The starting design was a 126-residue nanobody, modelled against a DUF3850 domain-containing protein with its CDR3 loop running along one of the target's strands.

Target sequence: MTKLHELKTMREYFAAVAEGRKTFEIRKNDRDFKIGDYLLLKDFEETYTGWVALVKVIYMTNYEQKNDYVVLGIELDAQFGIRECT

Starting nanobody: EVQLLESGGGEVQPGGSLRLSCAASGFTFSSYAMSWYRQAPGKQREWVSTITKEGILIYAESVKGRFTISRDNAKNTLYLQMSSLRAEDTAVYYCAASPRGGIFRIIGDNDNVDYWGQGTLVTVKP

Binder Gly102, Phe104 and Ile106 made backbone hydrogen bonds to the target, while Ile103 nestled among hydrophobic target residues. From CDR2, Ile56 and Ile58 rested on target Tyr38 and Leu4. However plausible, all structures and binding effects described here are predictions, not measurements.

The first round put glycine in place of binder Ile58, which lay against target Leu4. The binder bearing this mutation was predicted to stick far worse than the parent sequence, the best design so far. No reliable pose emerged, perhaps because glycine removes a hydrophobic contact and loosens the backbone.

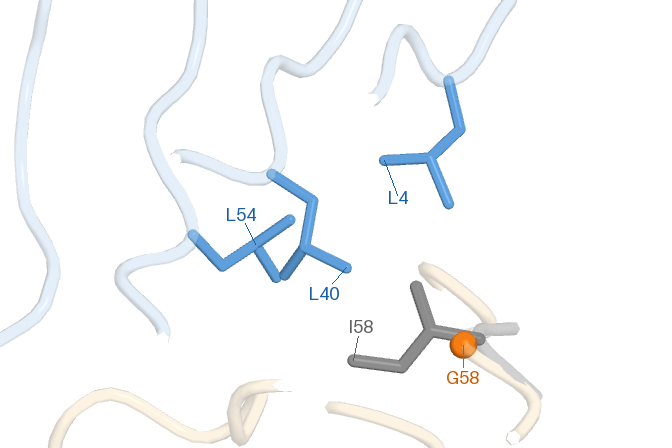
Glycine (orange) in place of Ile58 (gray), overlaid on the parent pose with target Leu4, Leu40 and Leu54 (blue). These views use one predicted model apiece and draw its polar contacts as dashes; only those that persist from model to model count as bonds in the text.

Next the binder took leucine in place of Ile56, threonine in place of Leu57 and tyrosine in place of Phe104. The originals respectively contacted target Tyr38, grazed Leu4 and gripped Val52. The model said the trio weakened the interface. It could not place the variant confidently, leaving the cause open.

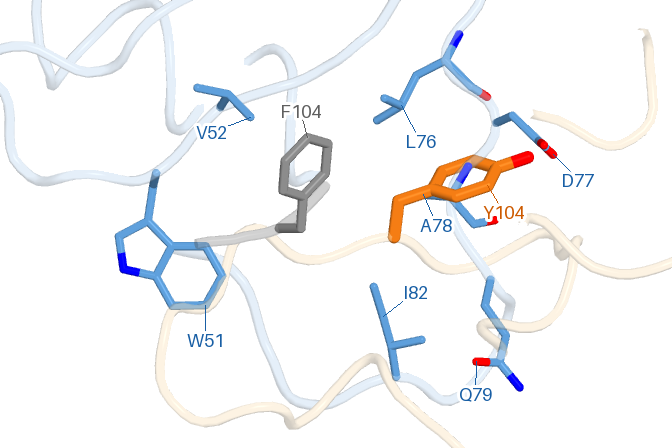
Tyrosine in place of Phe104, overlaid near target Trp51 and Val52.

Round three tried methionine in place of Arg105, which leaned on target Trp51, and histidine in place of Ile106, which contacted target Gly50 and Val52. For predicted binding, the pair was detrimental. No dependable pose resulted, and either mutation could have disturbed packing along the strand.

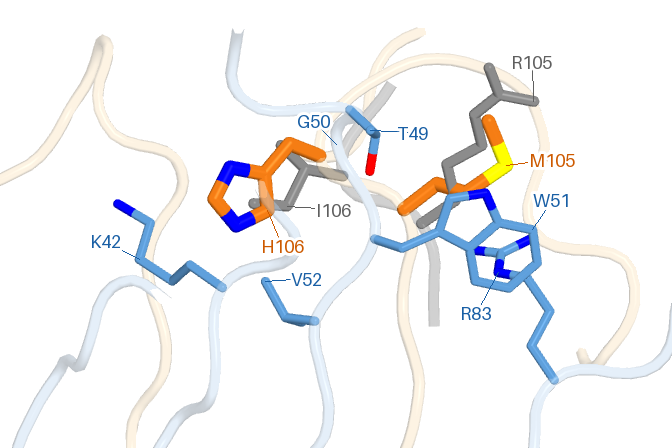
Methionine in place of Arg105 and histidine in place of Ile106, with target Gly50, Trp51 and Val52.

Histidine in place of binder Asp114 changed a residue with no lasting target contact. The model expected binding to hold, and the parent sequence stayed. Although the pose differed, histidine found no steady partner either, suggesting that this position contributed little.

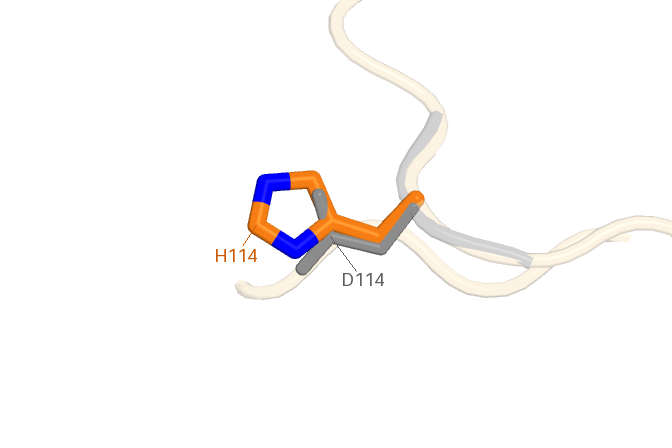
Histidine in place of Asp114, with the parent overlaid on the variant's pose.

Round five combined proline in place of Thr52, leucine in place of Arg100 and phenylalanine in place of Asn112. Thr52 had grazed target Leu54, Arg100 had lain along target Asp77 to Gln79, and Asn112 had no steady partner. This binder was predicted to stick about as well as the parent sequence, which was retained. Leu100 met target Phe80 and Phe112 met target Trp51, possibly offsetting the loss of arginine's contacts and of binder Lys64's salt bridge to target Glu6.

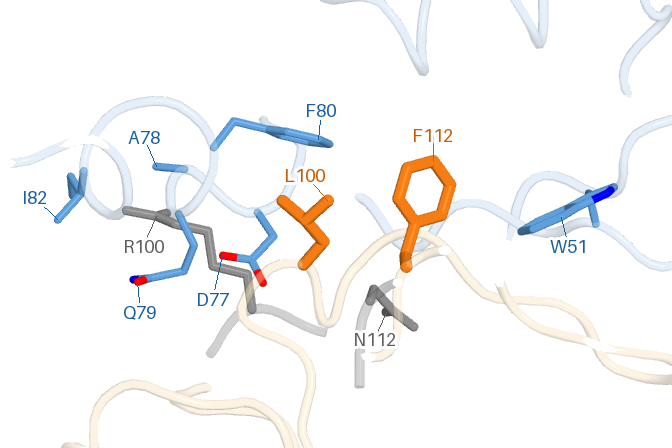
Leucine in place of Arg100 and phenylalanine in place of Asn112, with target Trp51 and Phe80.

Then came proline in place of Gly101, which brushed target Asp77. The model said this greatly strengthened the interface, and the variant became the parent sequence. Proline only skimmed target Leu54 and Asp77, so contacts hardly explain the gain. Its ring restricts the backbone and may have held CDR3 in its binding shape.

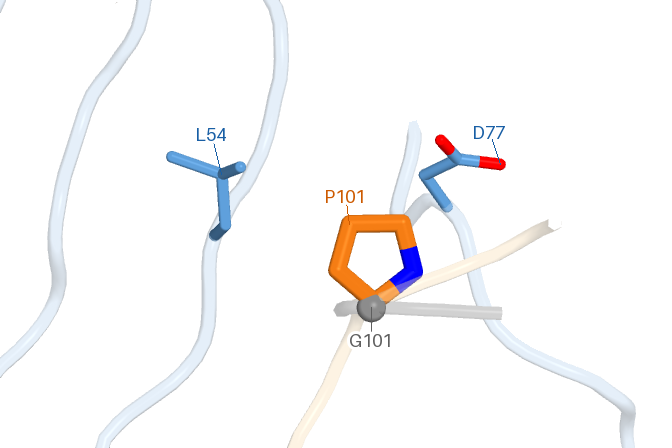
Proline in place of Gly101, with target Leu54 and Asp77.

Round seven placed lysine at binder Arg100, arginine at Ile103 and isoleucine at Arg105. On the target, Arg100 had touched Asp77 and Ala78, Ile103 had sat among Ala18, Trp51, Ala53 and Leu76, and Arg105 had flanked Trp51. For modelled binding, the set was severely detrimental. There was no convincing pose; burying a charge in a hydrophobic pocket is one plausible cause.

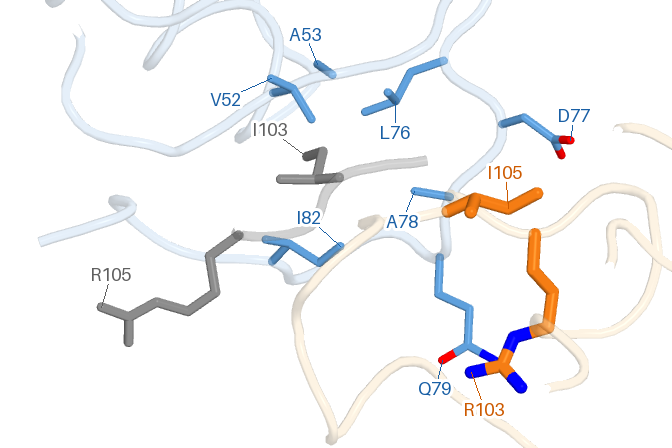
Arginine in place of Ile103 and isoleucine in place of Arg105, overlaid near target Ala53 and Leu76.

The next binder carried valine in place of Leu57, tryptophan in place of Phe104 and tyrosine in place of Arg105, residues neighbouring target Leu4, Val52 and Trp51 respectively. The model expected binding to fall sharply. It settled on no pose, perhaps because the bulky rings crowded the paired backbones.

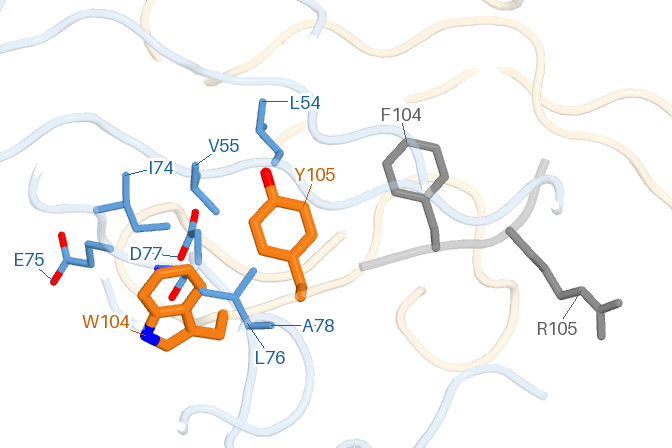
Tryptophan in place of Phe104 and tyrosine in place of Arg105, overlaid near target Leu54 and Leu76.

Round nine paired lysine in place of Arg100, beside target Asp77 and Ala78, with threonine in place of Phe104, on target Val52. This binder was predicted to stick far worse than the parent sequence. The pose shifted, both new residues made little or no contact, and binder Gly102 lost its hydrogen bonds to target Leu54 and Asp77. The phenyl ring may have helped keep the loop aligned.

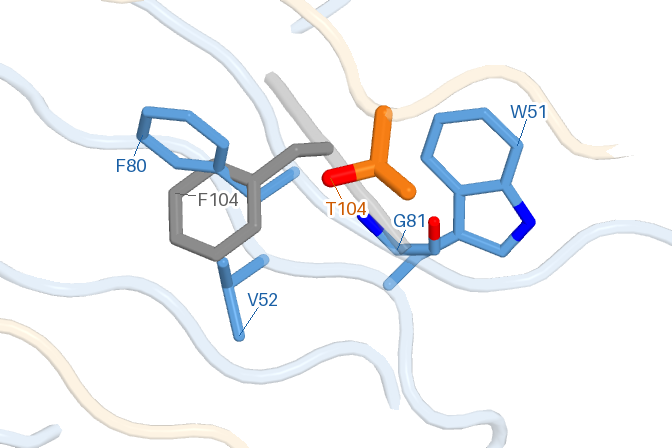
Threonine in place of Phe104, with target Trp51 and Val52.

Aspartate in place of binder Glu54 shortened a side chain hydrogen-bonded to target Tyr38. The model said the interface stayed about as strong, and the mutation was set aside. Aspartate kept that bond, packed against the ring and formed a salt bridge with target Lys56. Such bridges can gain little, since both charges must shed water.

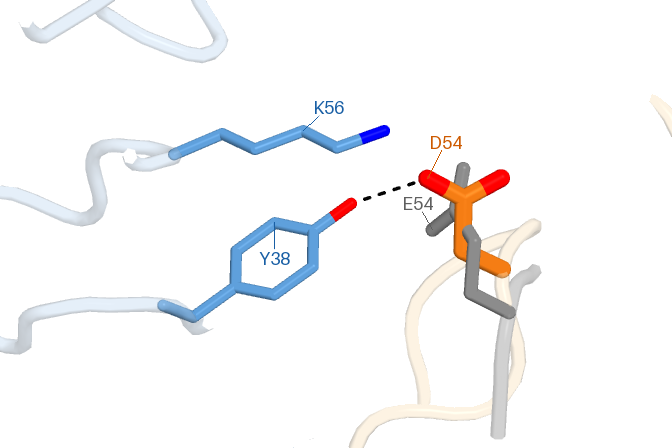
Aspartate in place of Glu54, with target Tyr38 and Lys56.

Round eleven put alanine in place of Phe104 and lysine in place of Arg105, which had covered target Val52 and Trp51. As far as predicted binding went, this was detrimental. The binder adopted another pose in which neither residue held a contact, plausibly because the smaller side chains anchored it less well.

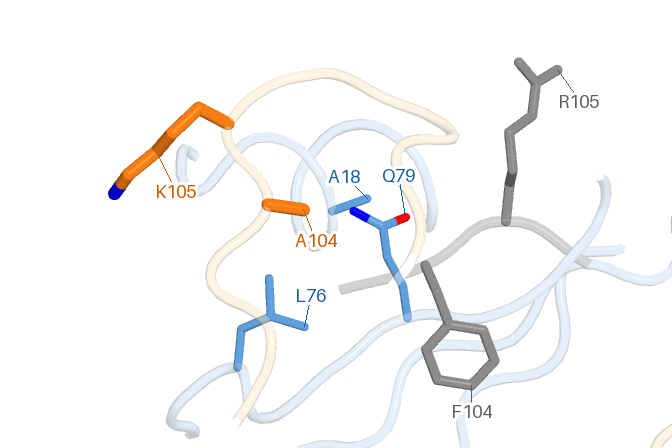
Alanine in place of Phe104 and lysine in place of Arg105, with the parent overlaid, near target Ala18, Leu76 and Gln79.

Threonine in place of Ile56, which touched target Thr2, Leu4 and Tyr38, came with leucine in place of Ile103, the binder's pocket residue. The model expected binding to hold, and the parent sequence stood. Threonine kept only target Tyr38, while leucine traded target Leu76 for Phe14. The pocket apparently accepted another aliphatic side chain of equal size.

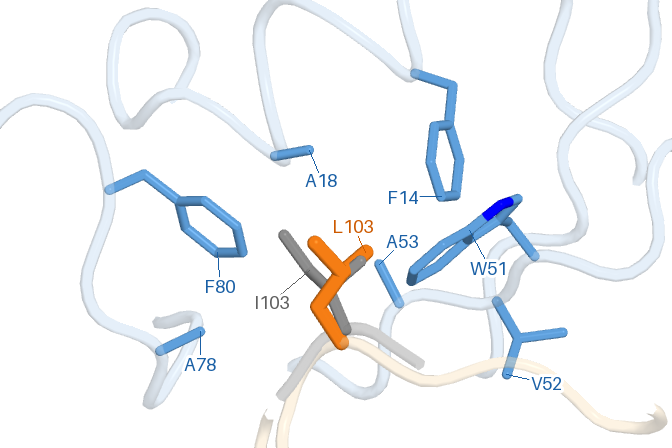
Leucine in place of Ile103, with target Phe14, Ala18, Trp51 and Ala53.

Round thirteen revisited aspartate in place of Glu54, the partner of target Tyr38, adding serine in place of Pro99, which grazed target Asp77. This binder was predicted to stick better and became the parent sequence. Aspartate again engaged target Tyr38 and Lys56, and serine still only grazed Asp77. Because aspartate alone had been neutral, serine probably mattered, by itself or in combination, though its contacts do not show how.

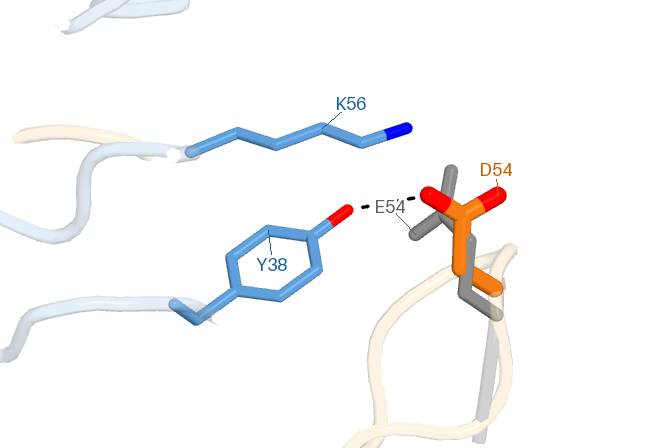
Aspartate in place of Glu54, beside target Tyr38 and Lys56.

The binder then received tyrosine in place of Asp54, methionine in place of Gly102 and tyrosine in place of Phe104. Asp54 had engaged target Tyr38 and Lys56, while the other two bonded to the target backbone. The model said the interface weakened greatly. No trustworthy pose remained; losing the charge or crowding the backbone pairing could each be responsible.

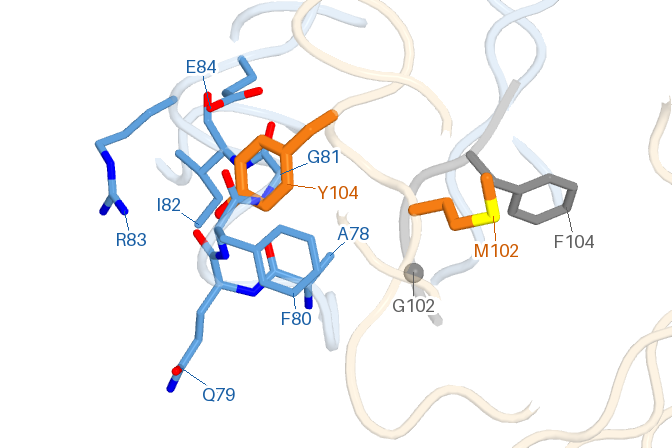
Methionine in place of Gly102 and tyrosine in place of Phe104, overlaid near target Ala78 to Glu84.

Round fifteen brought alanine in place of Leu57, lysine in place of Arg100 and aspartate in place of Ile107. Leu57 had skimmed target Leu4, Arg100 had rested on target Ala78 and Gln79, and Ile107 lacked a steady contact. For predicted binding the set was beneficial, and all three entered the parent sequence. Alanine still skimmed Leu4, lysine spanned target Asp77 to Gln79, and aspartate brushed target Thr49 and Gly50. Binder Thr52 and Asp54 gained packing on target Tyr38, Arg105 bonded to the backbone of target Thr49, and binder Glu61 no longer sat near the like-charged target Glu6. The gain may reflect these small adjustments together.

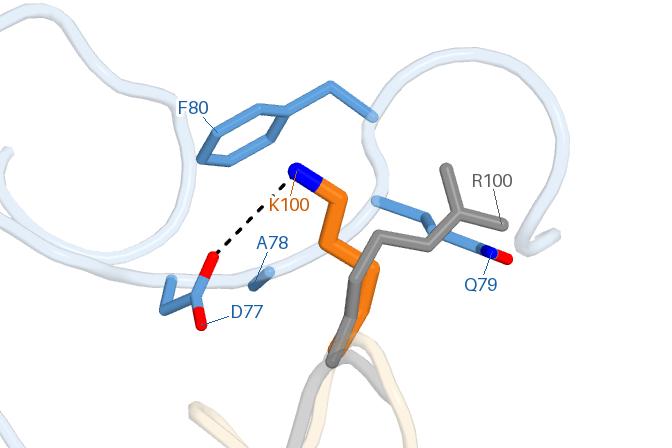
Lysine in place of Arg100, with target Asp77 to Phe80.

Glutamine in place of Thr52, leucine in place of Lys100 and glutamine in place of Arg105 followed. These binder residues had respectively touched target Tyr38, Asp77 to Gln79, and Thr49 with Trp51. The model expected binding to fall steeply. It found no secure pose, possibly because three contact patches changed at once.

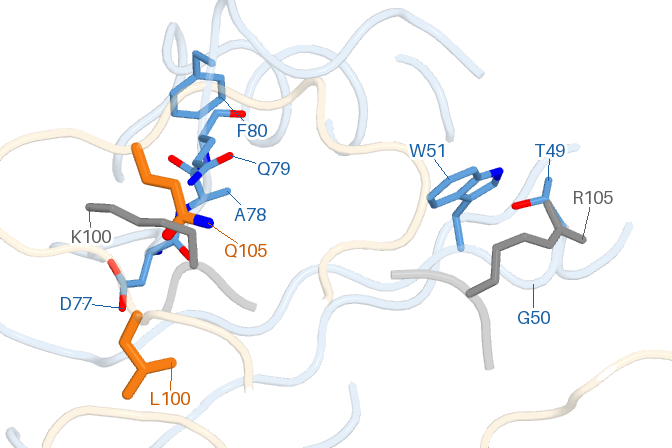
Glutamine in place of Arg105 and leucine in place of Lys100, overlaid near target Trp51 and Asp77.

Round seventeen tried phenylalanine in place of Thr52 and tyrosine in place of Asp54, both beside target Tyr38, with phenylalanine in place of the pocket residue Ile103. This binder was predicted to stick far worse than the parent sequence. Phe52 reached target Leu54 and Phe80, and Phe103 still occupied the pocket, but the pose shifted. The polar bonds to target Tyr38 and Lys56 vanished, as did Gly102's bond to target Leu54, suggesting that the combined bulk displaced the binder.

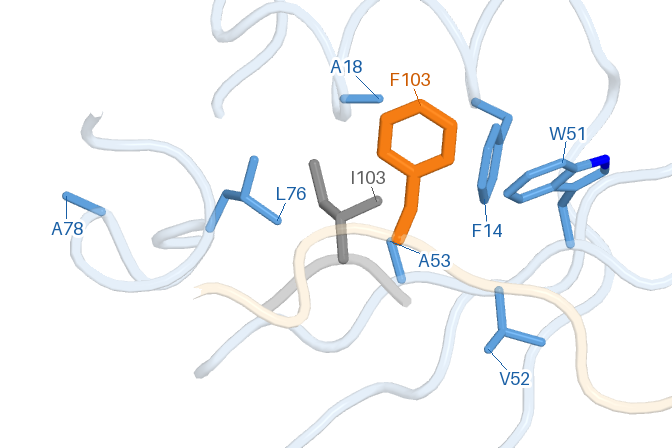
Phenylalanine in place of Ile103, with target Phe14, Ala18, Trp51 and Ala53.

The best design came from round fifteen and was predicted to bind far better than the start. It had accumulated Asp54, Ala57, Ser99, Lys100, Pro101 and Asp107.

Final nanobody: EVQLLESGGGEVQPGGSLRLSCAASGFTFSSYAMSWYRQAPGKQREWVSTITKDGIAIYAESVKGRFTISRDNAKNTLYLQMSSLRAEDTAVYYCAASSKPGIFRIDGDNDNVDYWGQGTLVTVKP

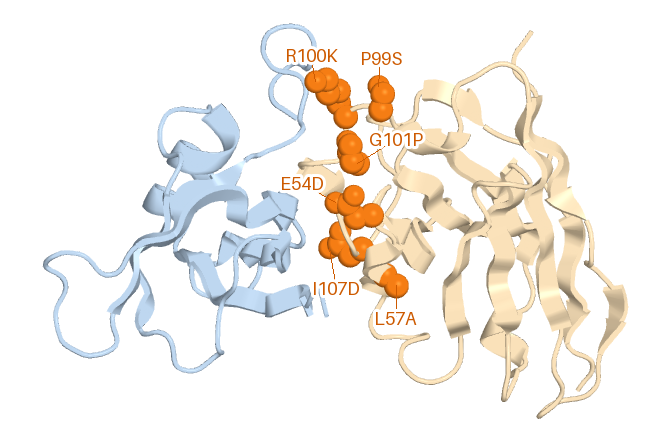
The final complex, with the target pale blue, the binder pale orange and side chains differing from the start as orange spheres.

The predictions favor a binder whose CDR3 backbone pairs with target Gly50, Val52, Leu54 and Asp77, with proline at binder position 101 and glycine at 102. Along that stretch they favor a medium aliphatic residue at 103, phenylalanine at 104, arginine at 105 against target Trp51, and isoleucine at 106. Every variant replacing Phe104 or Arg105 fared worse, although neither was changed alone. In CDR2 they favor hydrophobic packing from Ile58 and an acidic residue at 54 facing target Tyr38 and Lys56, while binder positions 57, 100 and 114 appear more forgiving. They argue against stripping the side chain from 58 and, less certainly, against a charge at 103 or several added aromatic rings across the interface.